# Reading a nanobody interface with a DUF465 protein

The starting design is a nanobody that lies across the helices of its target, a DUF465 domain-containing protein from Alphaproteobacteria.

Target sequence: MPDPEALAEIEQRIAIIRDNLRELVEQAAGYSGAADEELNSDRIANQQARLDALLKERDELLKQ

Starting design: ELQLVESGGGLVQAGGSLTVSCAASGFTDSNDPQHWSRQAPGKERELVATIFFEDYKNYADTVKGRFTISRDNAKNTLYLQMNSLKPEDTAMYYCARLAYGGGYRFYWGQGTQVTVSG

This is the structural model for those sequences.
């Protein structure tokens, strides 16, 4: 049975990254303009990589 | 060669339903974040719905409960199902996809017009 406190912490970190992604996509989609989106694209890619790692950690925790 | 093409727009009565589609070609990562945005005449473009890695979805408050974003990765197609349409939903609807092409950037379609009468 996975540790409920560790699971809750990982879920909270996942929620924070999803909120960051939402904001970054809103900025990119807002006033249009492809050039302004380029600055945010690396930030989005970084946040997605962090999210993928956290989802893998959660999957490993759930196996316990 | 990365291309997005919207279709399915048209004239619909208030209270009606419509699905718009976005066919993608040349993209290689089915997990790319994708979104629908819309722009009414004289207004700024606004984000409508986004679908992220592992099908996490987010909606603008003005469309929650009425619109559903989805994708079919086998067909490389993004959808927006719009129910309970209102005249305020009248706009050009654009799909966009964040993909790598010399850096990450959004690719945009040409748009499809949705007009809600009544």
């Amino acid at each position: 049975m996975p540790d409920p406190e560790a699971l809750a912490e990982i879920e909270q970190r996942i929620a924070i990254i999803r909120d960051n992604l939402r904001e970054l996509v809103e900025q990119a989609a807002g006033y249009s303009g492809a050039a302004d989106e380029e600055l945010n694209s690396d930030r989005i890619a970084n946040q997605q990589a962090r999210l993928d790692a956290l989802l893998k950690e959660r999957d490993e925790l759930l196996k316990q | 060669e990365l291309q997005l093409v919207e279709s399915g727009g048209g004239l619909v009565q208030a209270g009606g339903s419509l699905t718009v589609s976005c066919a993608a070609s040349g993209f290689t990562d089915s997990n790319d974040p994708q979104h629908w945005s819309r722009q009414a005449p004289g207004k700024e473009r606004e984000l409508v719905a986004t679908i992220f890695f592992e099908d996490y979805k987010n909606y603008a408050d003005t469309v929650k409960g009425r619109f559903t974003i989805s994708r079919d990765n086998a067909k490389n197609t993004l959808y927006l199902q719009m129910n309970s349409l209102k005249p305020e939903d009248t706009a050009m609807y654009y799909c966009a996809r964040l993909a790598y092409g010399g850096g990450y950037r959004f690719y945009w379609g040409q748009g499809t017009q949705v007009t809600v009468s009544g």

Numbering runs sequentially along each chain and follows no antibody scheme. The binder's CDR1 and nearby framework cover target Val25 and Ala29, with CDR1 also reaching target Gln48. CDR2 meets target Arg18, Arg22 and Leu55, while CDR3 rests against target Ser41, Ile44 and Ala45.

All structures and outcomes here are computed predictions, with no experimental check. Each candidate is made from and compared with the reference, the best design so far.

## Histidine 35 to asparagine and tyrosine 104 to serine

Binder His35 touches target Val25 and Ala29, and binder Tyr104 touches target Ser41 and Ala45. What happens when both rings give way to small polar groups?

Result: The pair is predicted to be damaging and is dropped. No reliable binding pose emerges, so lost packing is only a plausible cause, and neither mutation can be singled out.

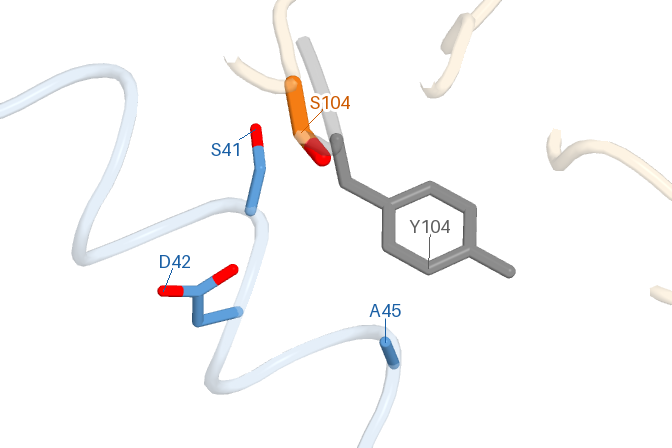
Tyrosine 104 to serine, with the old side chain gray, the new one orange, and target Ser41, Asp42 and Ala45 blue. Throughout, dashed lines are the polar contacts of just the one model drawn; the discussion ignores those that don't recur across predictions.

## Arginine 105 to asparagine

Binder Arg105, in CDR3, only grazes target Ser41. Does a shorter, neutral side chain matter here?

Result: The candidate scores about level with the reference, which stays. Asn105 brushes target Glu38 and Ser41, suggesting a peripheral position. Binder Glu54 loses its salt bridge to target Arg18 without evident cost.

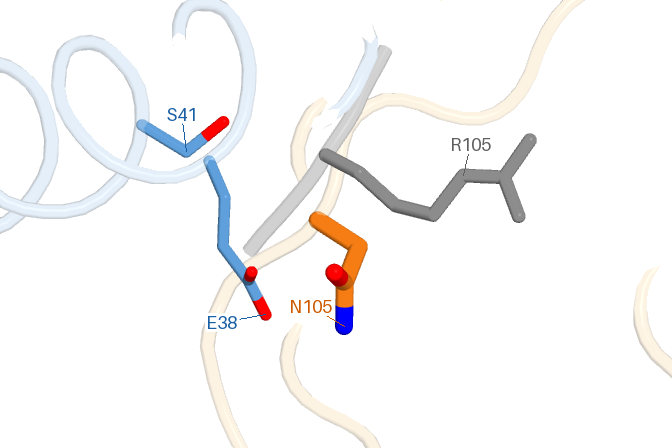
Arginine 105 to asparagine, beside target Glu38 and Ser41.

## Aspartate 32 to leucine

Binder Asp32, in CDR1, has no consistent contact with the target. What does a hydrophobic replacement do?

Result: It is predicted to improve binding greatly, and this candidate becomes the reference. Leu32 settles against target Gln48, binder Pro33 shifts from that residue to target Ile44, and binder Leu98 gains target Ala45. Leucine probably supplies packing surface where a carboxylate prefers water.

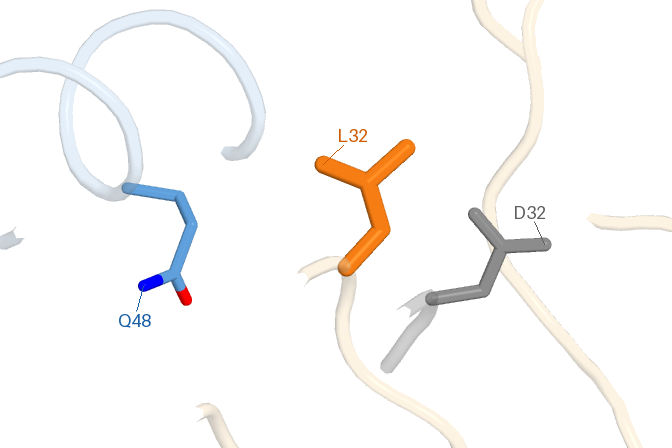
Aspartate 32 to leucine, beside target Gln48.

## Threonine 50 to leucine

Binder Thr50, in CDR2, rests on target Val25. How does a larger, greasier side chain fare against this hydrophobic partner?

Result: The candidate scores below the reference, so threonine stays. Leu50 reaches target Arg22 as well as Val25, but binder Phe52 loses target Val25 and binder Tyr56 loses its hydrogen bond to target Arg22. The added bulk seems to displace its neighbours.

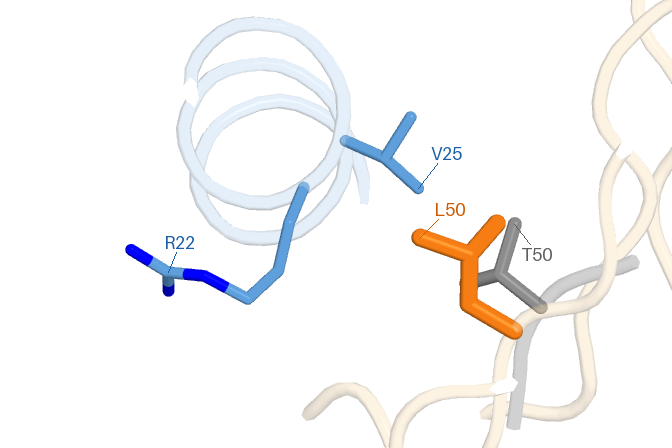
Threonine 50 to leucine, with target Arg22 and Val25.

## Tyrosine 56 to leucine

Binder Tyr56, in CDR2, lies against target Arg18 and hydrogen-bonds to target Arg22. What follows if it becomes aliphatic?

Result: Binding is predicted to be severely impaired, and tyrosine is kept. Leu56 touches target Arg18 and Leu51 without the hydrogen bond, while binder Leu32 loses target Gln48. A flat ring may suit arginine's planar, charged end better than a branched chain does.

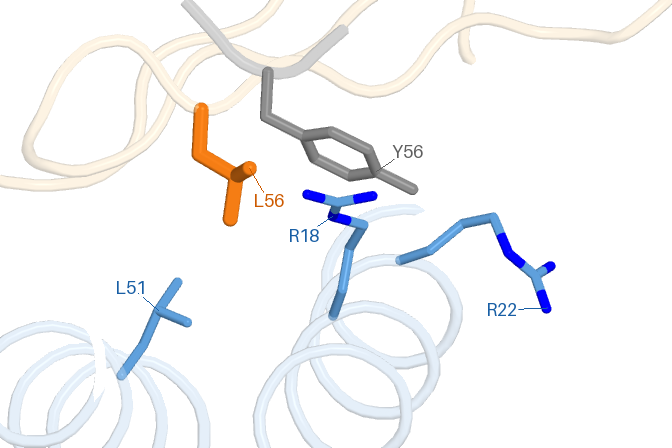
Tyrosine 56 to leucine, with target Arg18, Arg22 and Leu51.

## Asparagine 58 to threonine and leucine 98 to phenylalanine

Binder Asn58, in CDR2, touches target Arg22, while binder Leu98, in CDR3, covers target Ser41, Ile44 and Ala45. How do these mutations fare together?

Result: The pair is predicted to be advantageous, and both enter the reference. Each position keeps its partners. Binder Phe106 gains target Val25, although some contacts go, including binder Tyr56's hydrogen bond. Phe98 may cover the helix more fully, but the credit cannot be divided.

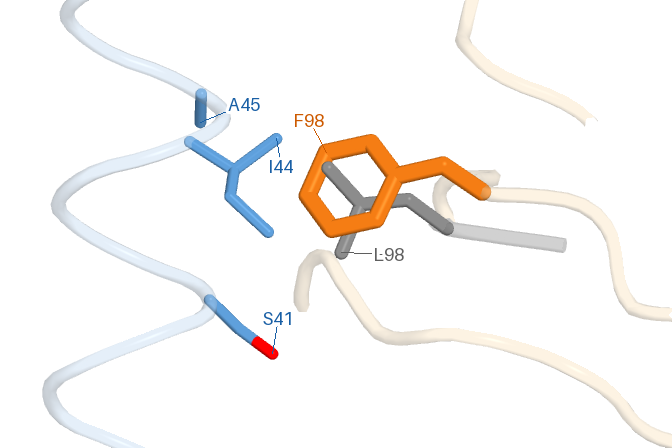
Leucine 98 to phenylalanine, with target Ser41, Ile44 and Ala45.

## Glutamate 54 to glycine

Binder Glu54, in CDR2, now forms salt bridges with target Arg18 and Arg58 and leans on target Leu55. What if its side chain goes?

Result: The mutation is predicted to impair binding and is set aside. Gly54 holds no lasting contact. Lost charge pairing and packing are likely causes, perhaps along with a looser loop.

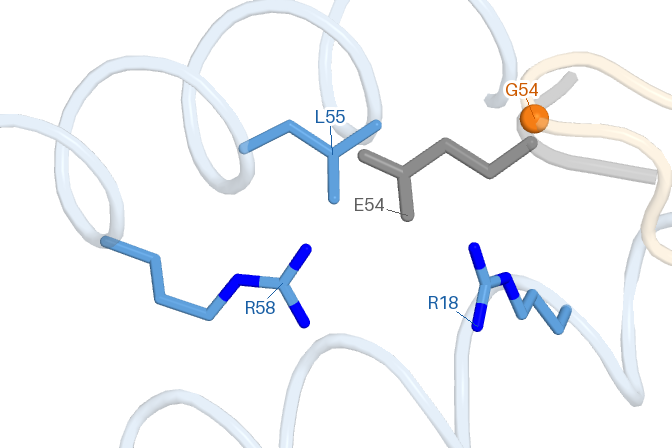
Glutamate 54 to glycine, with target Arg18, Leu55 and Arg58.

## Tyrosine 56 to tryptophan

Binder Tyr56 still lies against target Arg18. What difference does a larger ring make?

Result: Tryptophan is predicted to be tolerated, with no clear gain, so the reference stands. Trp56 keeps the same contact. Set beside leucine, this suggests that an aromatic face matters more than tyrosine's hydroxyl.

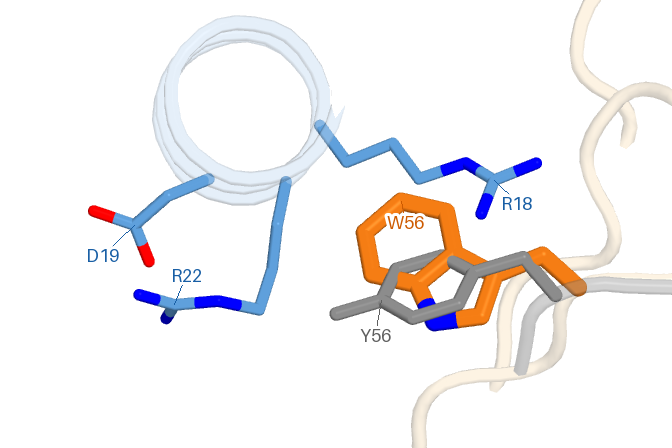
Tyrosine 56 to tryptophan, with target Arg18, Asp19 and Arg22.

## Phenylalanine 98 to isoleucine

Binder Phe98 spans target Ser41, Ile44 and Ala45. How does a compact, branched hydrophobe compare?

Result: This candidate scores far below the reference and is discarded. Ile98 retains only target Ile44, and binder Phe106 loses target Val25. Despite new contacts elsewhere, isoleucine appears to lack the reach or shape for this patch.

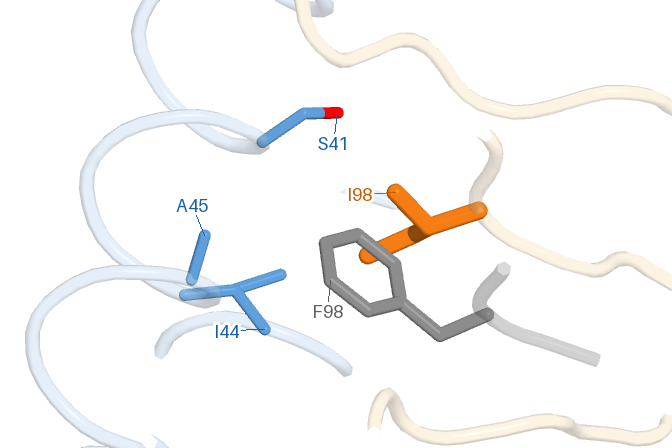
Phenylalanine 98 to isoleucine, with target Ser41, Ile44 and Ala45.

## Tyrosine 56 to methionine and tyrosine 104 to histidine

Binder Tyr56 contacts target Arg18, and binder Tyr104, in CDR3, contacts target Ala45. What comes of replacing both?

Result: Together they are predicted to be highly damaging, so both tyrosines remain. The replacements keep those partners, and His104 adds a backbone hydrogen bond to target Ser41, but binder Phe53 and Glu54 leave target Leu55. Losing the ring at binder position 56 may unsettle CDR2, though either mutation could be responsible.

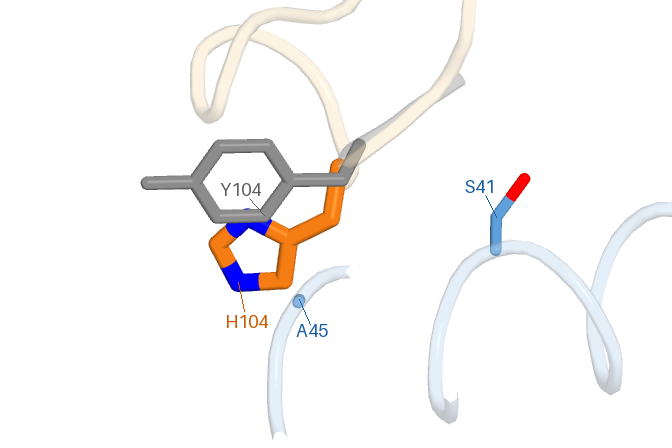
Tyrosine 104 to histidine, with target Ser41 and Ala45.

## Phenylalanine 106 to valine

Binder Phe106, in CDR3, sits among target Val25, Ala28 and Ile44. What is the effect of a smaller nonpolar residue?

Result: Predicted binding is sharply impaired, and phenylalanine stays. Val106 gives up those partners and touches target Glu37, while binder Phe98 loses target Ala45. The ring probably bridges a hydrophobic patch that valine cannot span.

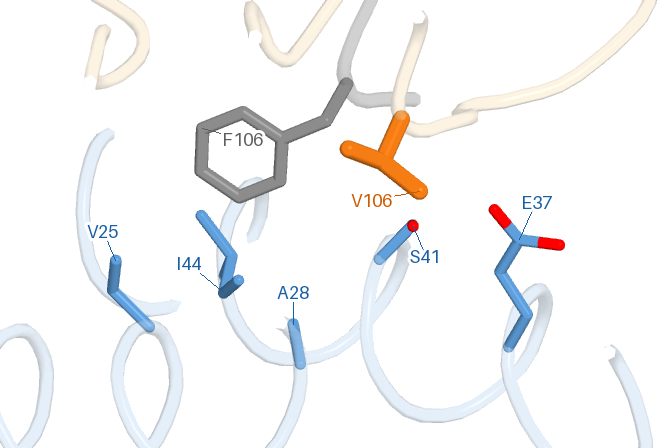
Phenylalanine 106 to valine, with target Val25, Ala28, Glu37, Ser41 and Ile44.

## Phenylalanine 98 to tyrosine

Binder Phe98 presents a plain ring to target Ser41, Ile44 and Ala45. What does adding a hydroxyl do?

Result: The mutation is predicted to be very damaging and is not kept. Tyr98 hydrogen-bonds to the backbone of target Ser41 and Ala45 and still contacts target Ile44 and Ala45, but binder Leu32 loses target Gln48. The new bonds may not repay the cost of stripping water from the hydroxyl and fitting it in.

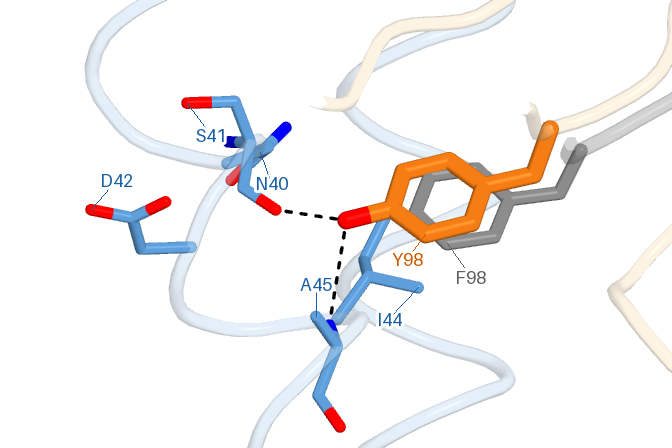
Phenylalanine 98 to tyrosine, with target Asn40, Ser41, Asp42, Ile44 and Ala45.

## Histidine 35 to leucine

In the reference, binder His35 of CDR1 rests against target Val25. How does nonpolar leucine do in its place?

Result: It scores below the reference, which keeps histidine. Leu35 only skims target Val25 and Ala29, suggesting that shape counts for more here than hydrophobicity.

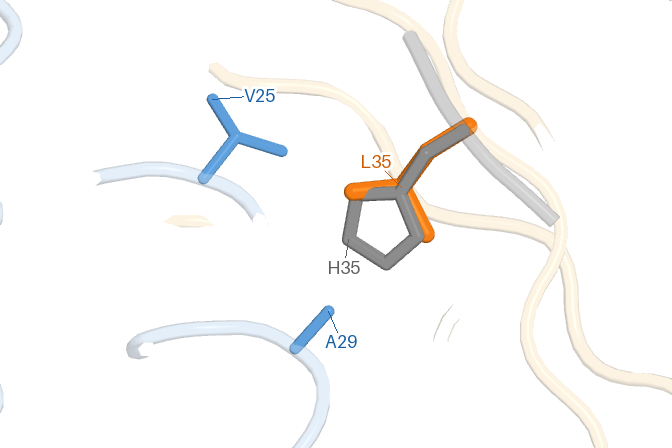
Histidine 35 to leucine, with target Val25 and Ala29.

## Phenylalanine 53 to alanine

Binder Phe53, in CDR2, leans on target Leu55. What happens when it is trimmed to a methyl group?

Result: The mutation is predicted to improve binding and joins the reference. Ala53 makes only glancing contact with target Arg18, Gln48 and Leu55. The contacts do not explain the gain, though the ring may have been awkward to accommodate.

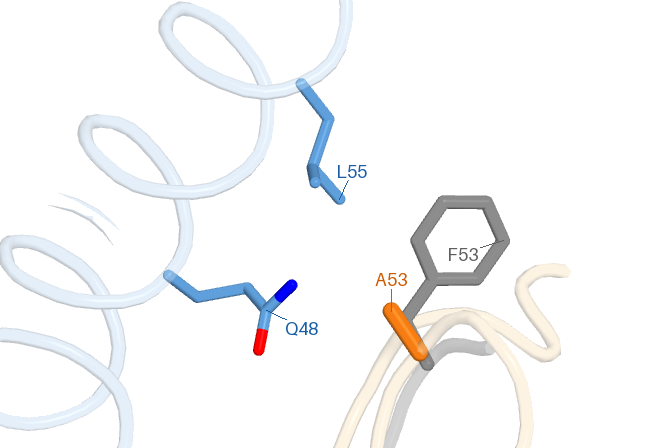
Phenylalanine 53 to alanine, with target Gln48 and Leu55.

## Alanine 53 to glycine

Binder Ala53 lightly brushes target Arg18, Gln48 and Leu55. What if the methyl group goes too?

Result: Glycine is predicted to be damaging, so alanine stays. Gly53 keeps just a faint contact with target Arg18. The methyl may offer a little packing, or glycine may leave the loop too flexible.

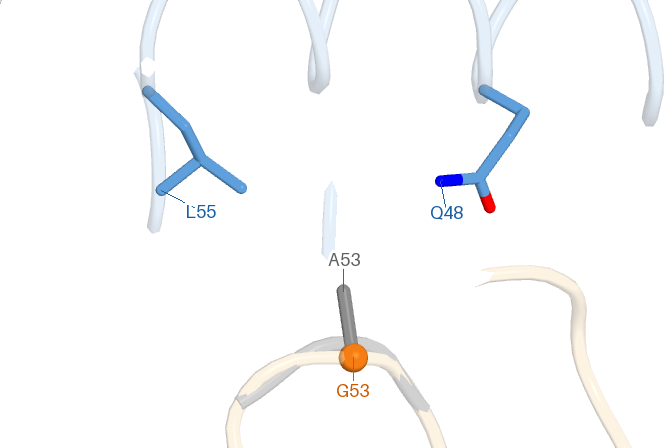
Alanine 53 to glycine, with target Gln48 and Leu55.

## Arginine 105 to tyrosine

Binder Arg105 still scarcely reaches target Ser41. Does an aromatic ring change matters?

Result: The mutation is predicted to be neutral, leaving the reference unchanged. Tyr105 grazes target Glu38 and Ser41, as asparagine does, again suggesting a minor role for this position.

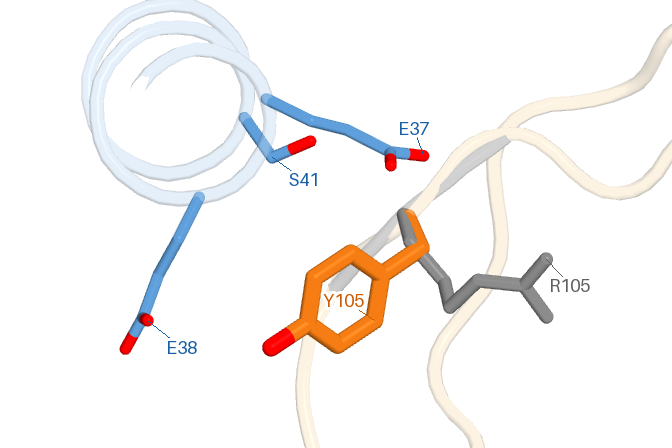
Arginine 105 to tyrosine, with target Glu37, Glu38 and Ser41.

## What this target asks of a binder

The best design overall scores far above the start and has a confidently predicted interface. It carries aspartate 32 to leucine, phenylalanine 53 to alanine, asparagine 58 to threonine and leucine 98 to phenylalanine.

Final design: ELQLVESGGGLVQAGGSLTVSCAASGFTDSNLPQHWSRQAPGKERELVATIFAEDYKTYADTVKGRFTISRDNAKNTLYLQMNSLKPEDTAMYYCARFAYGGGYRFYWGQGTQVTVSG

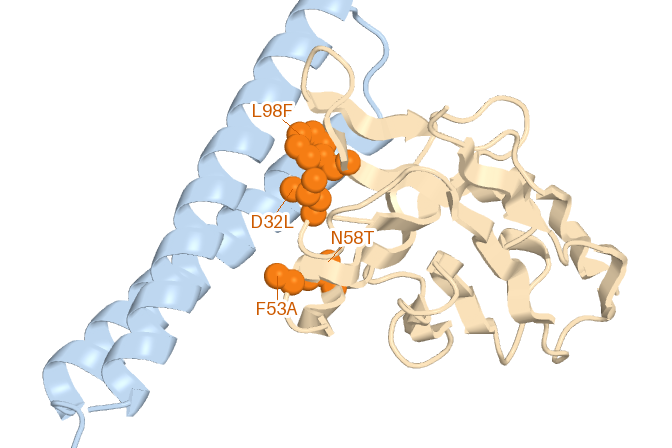
The whole final complex, with the target pale blue, the binder pale orange, and side chains that differ from the start as orange spheres.

The predictions favor nonpolar rings at binder positions 98 and 106, covering target Val25, Ala28, Ser41, Ile44 and Ala45, and leucine at binder position 32 against target Gln48. Around target Arg18, they favor an aromatic residue at binder position 56 and glutamate at 54, which also pairs with target Arg58. Binder His35 and Thr50 suit target Val25 better than leucine does. Alanine is preferred at binder position 53, position 105 accepts varied side chains, and the separate value of binder Thr58 and Tyr104 remains unresolved.

The predictions argue against shrinking binder Phe98 or Phe106, adding a hydroxyl at 98, losing the ring at 56, or placing glycine at 53 or 54. On this helical surface, they favor side chains that fit without disturbing their neighbours over those that merely add contacts.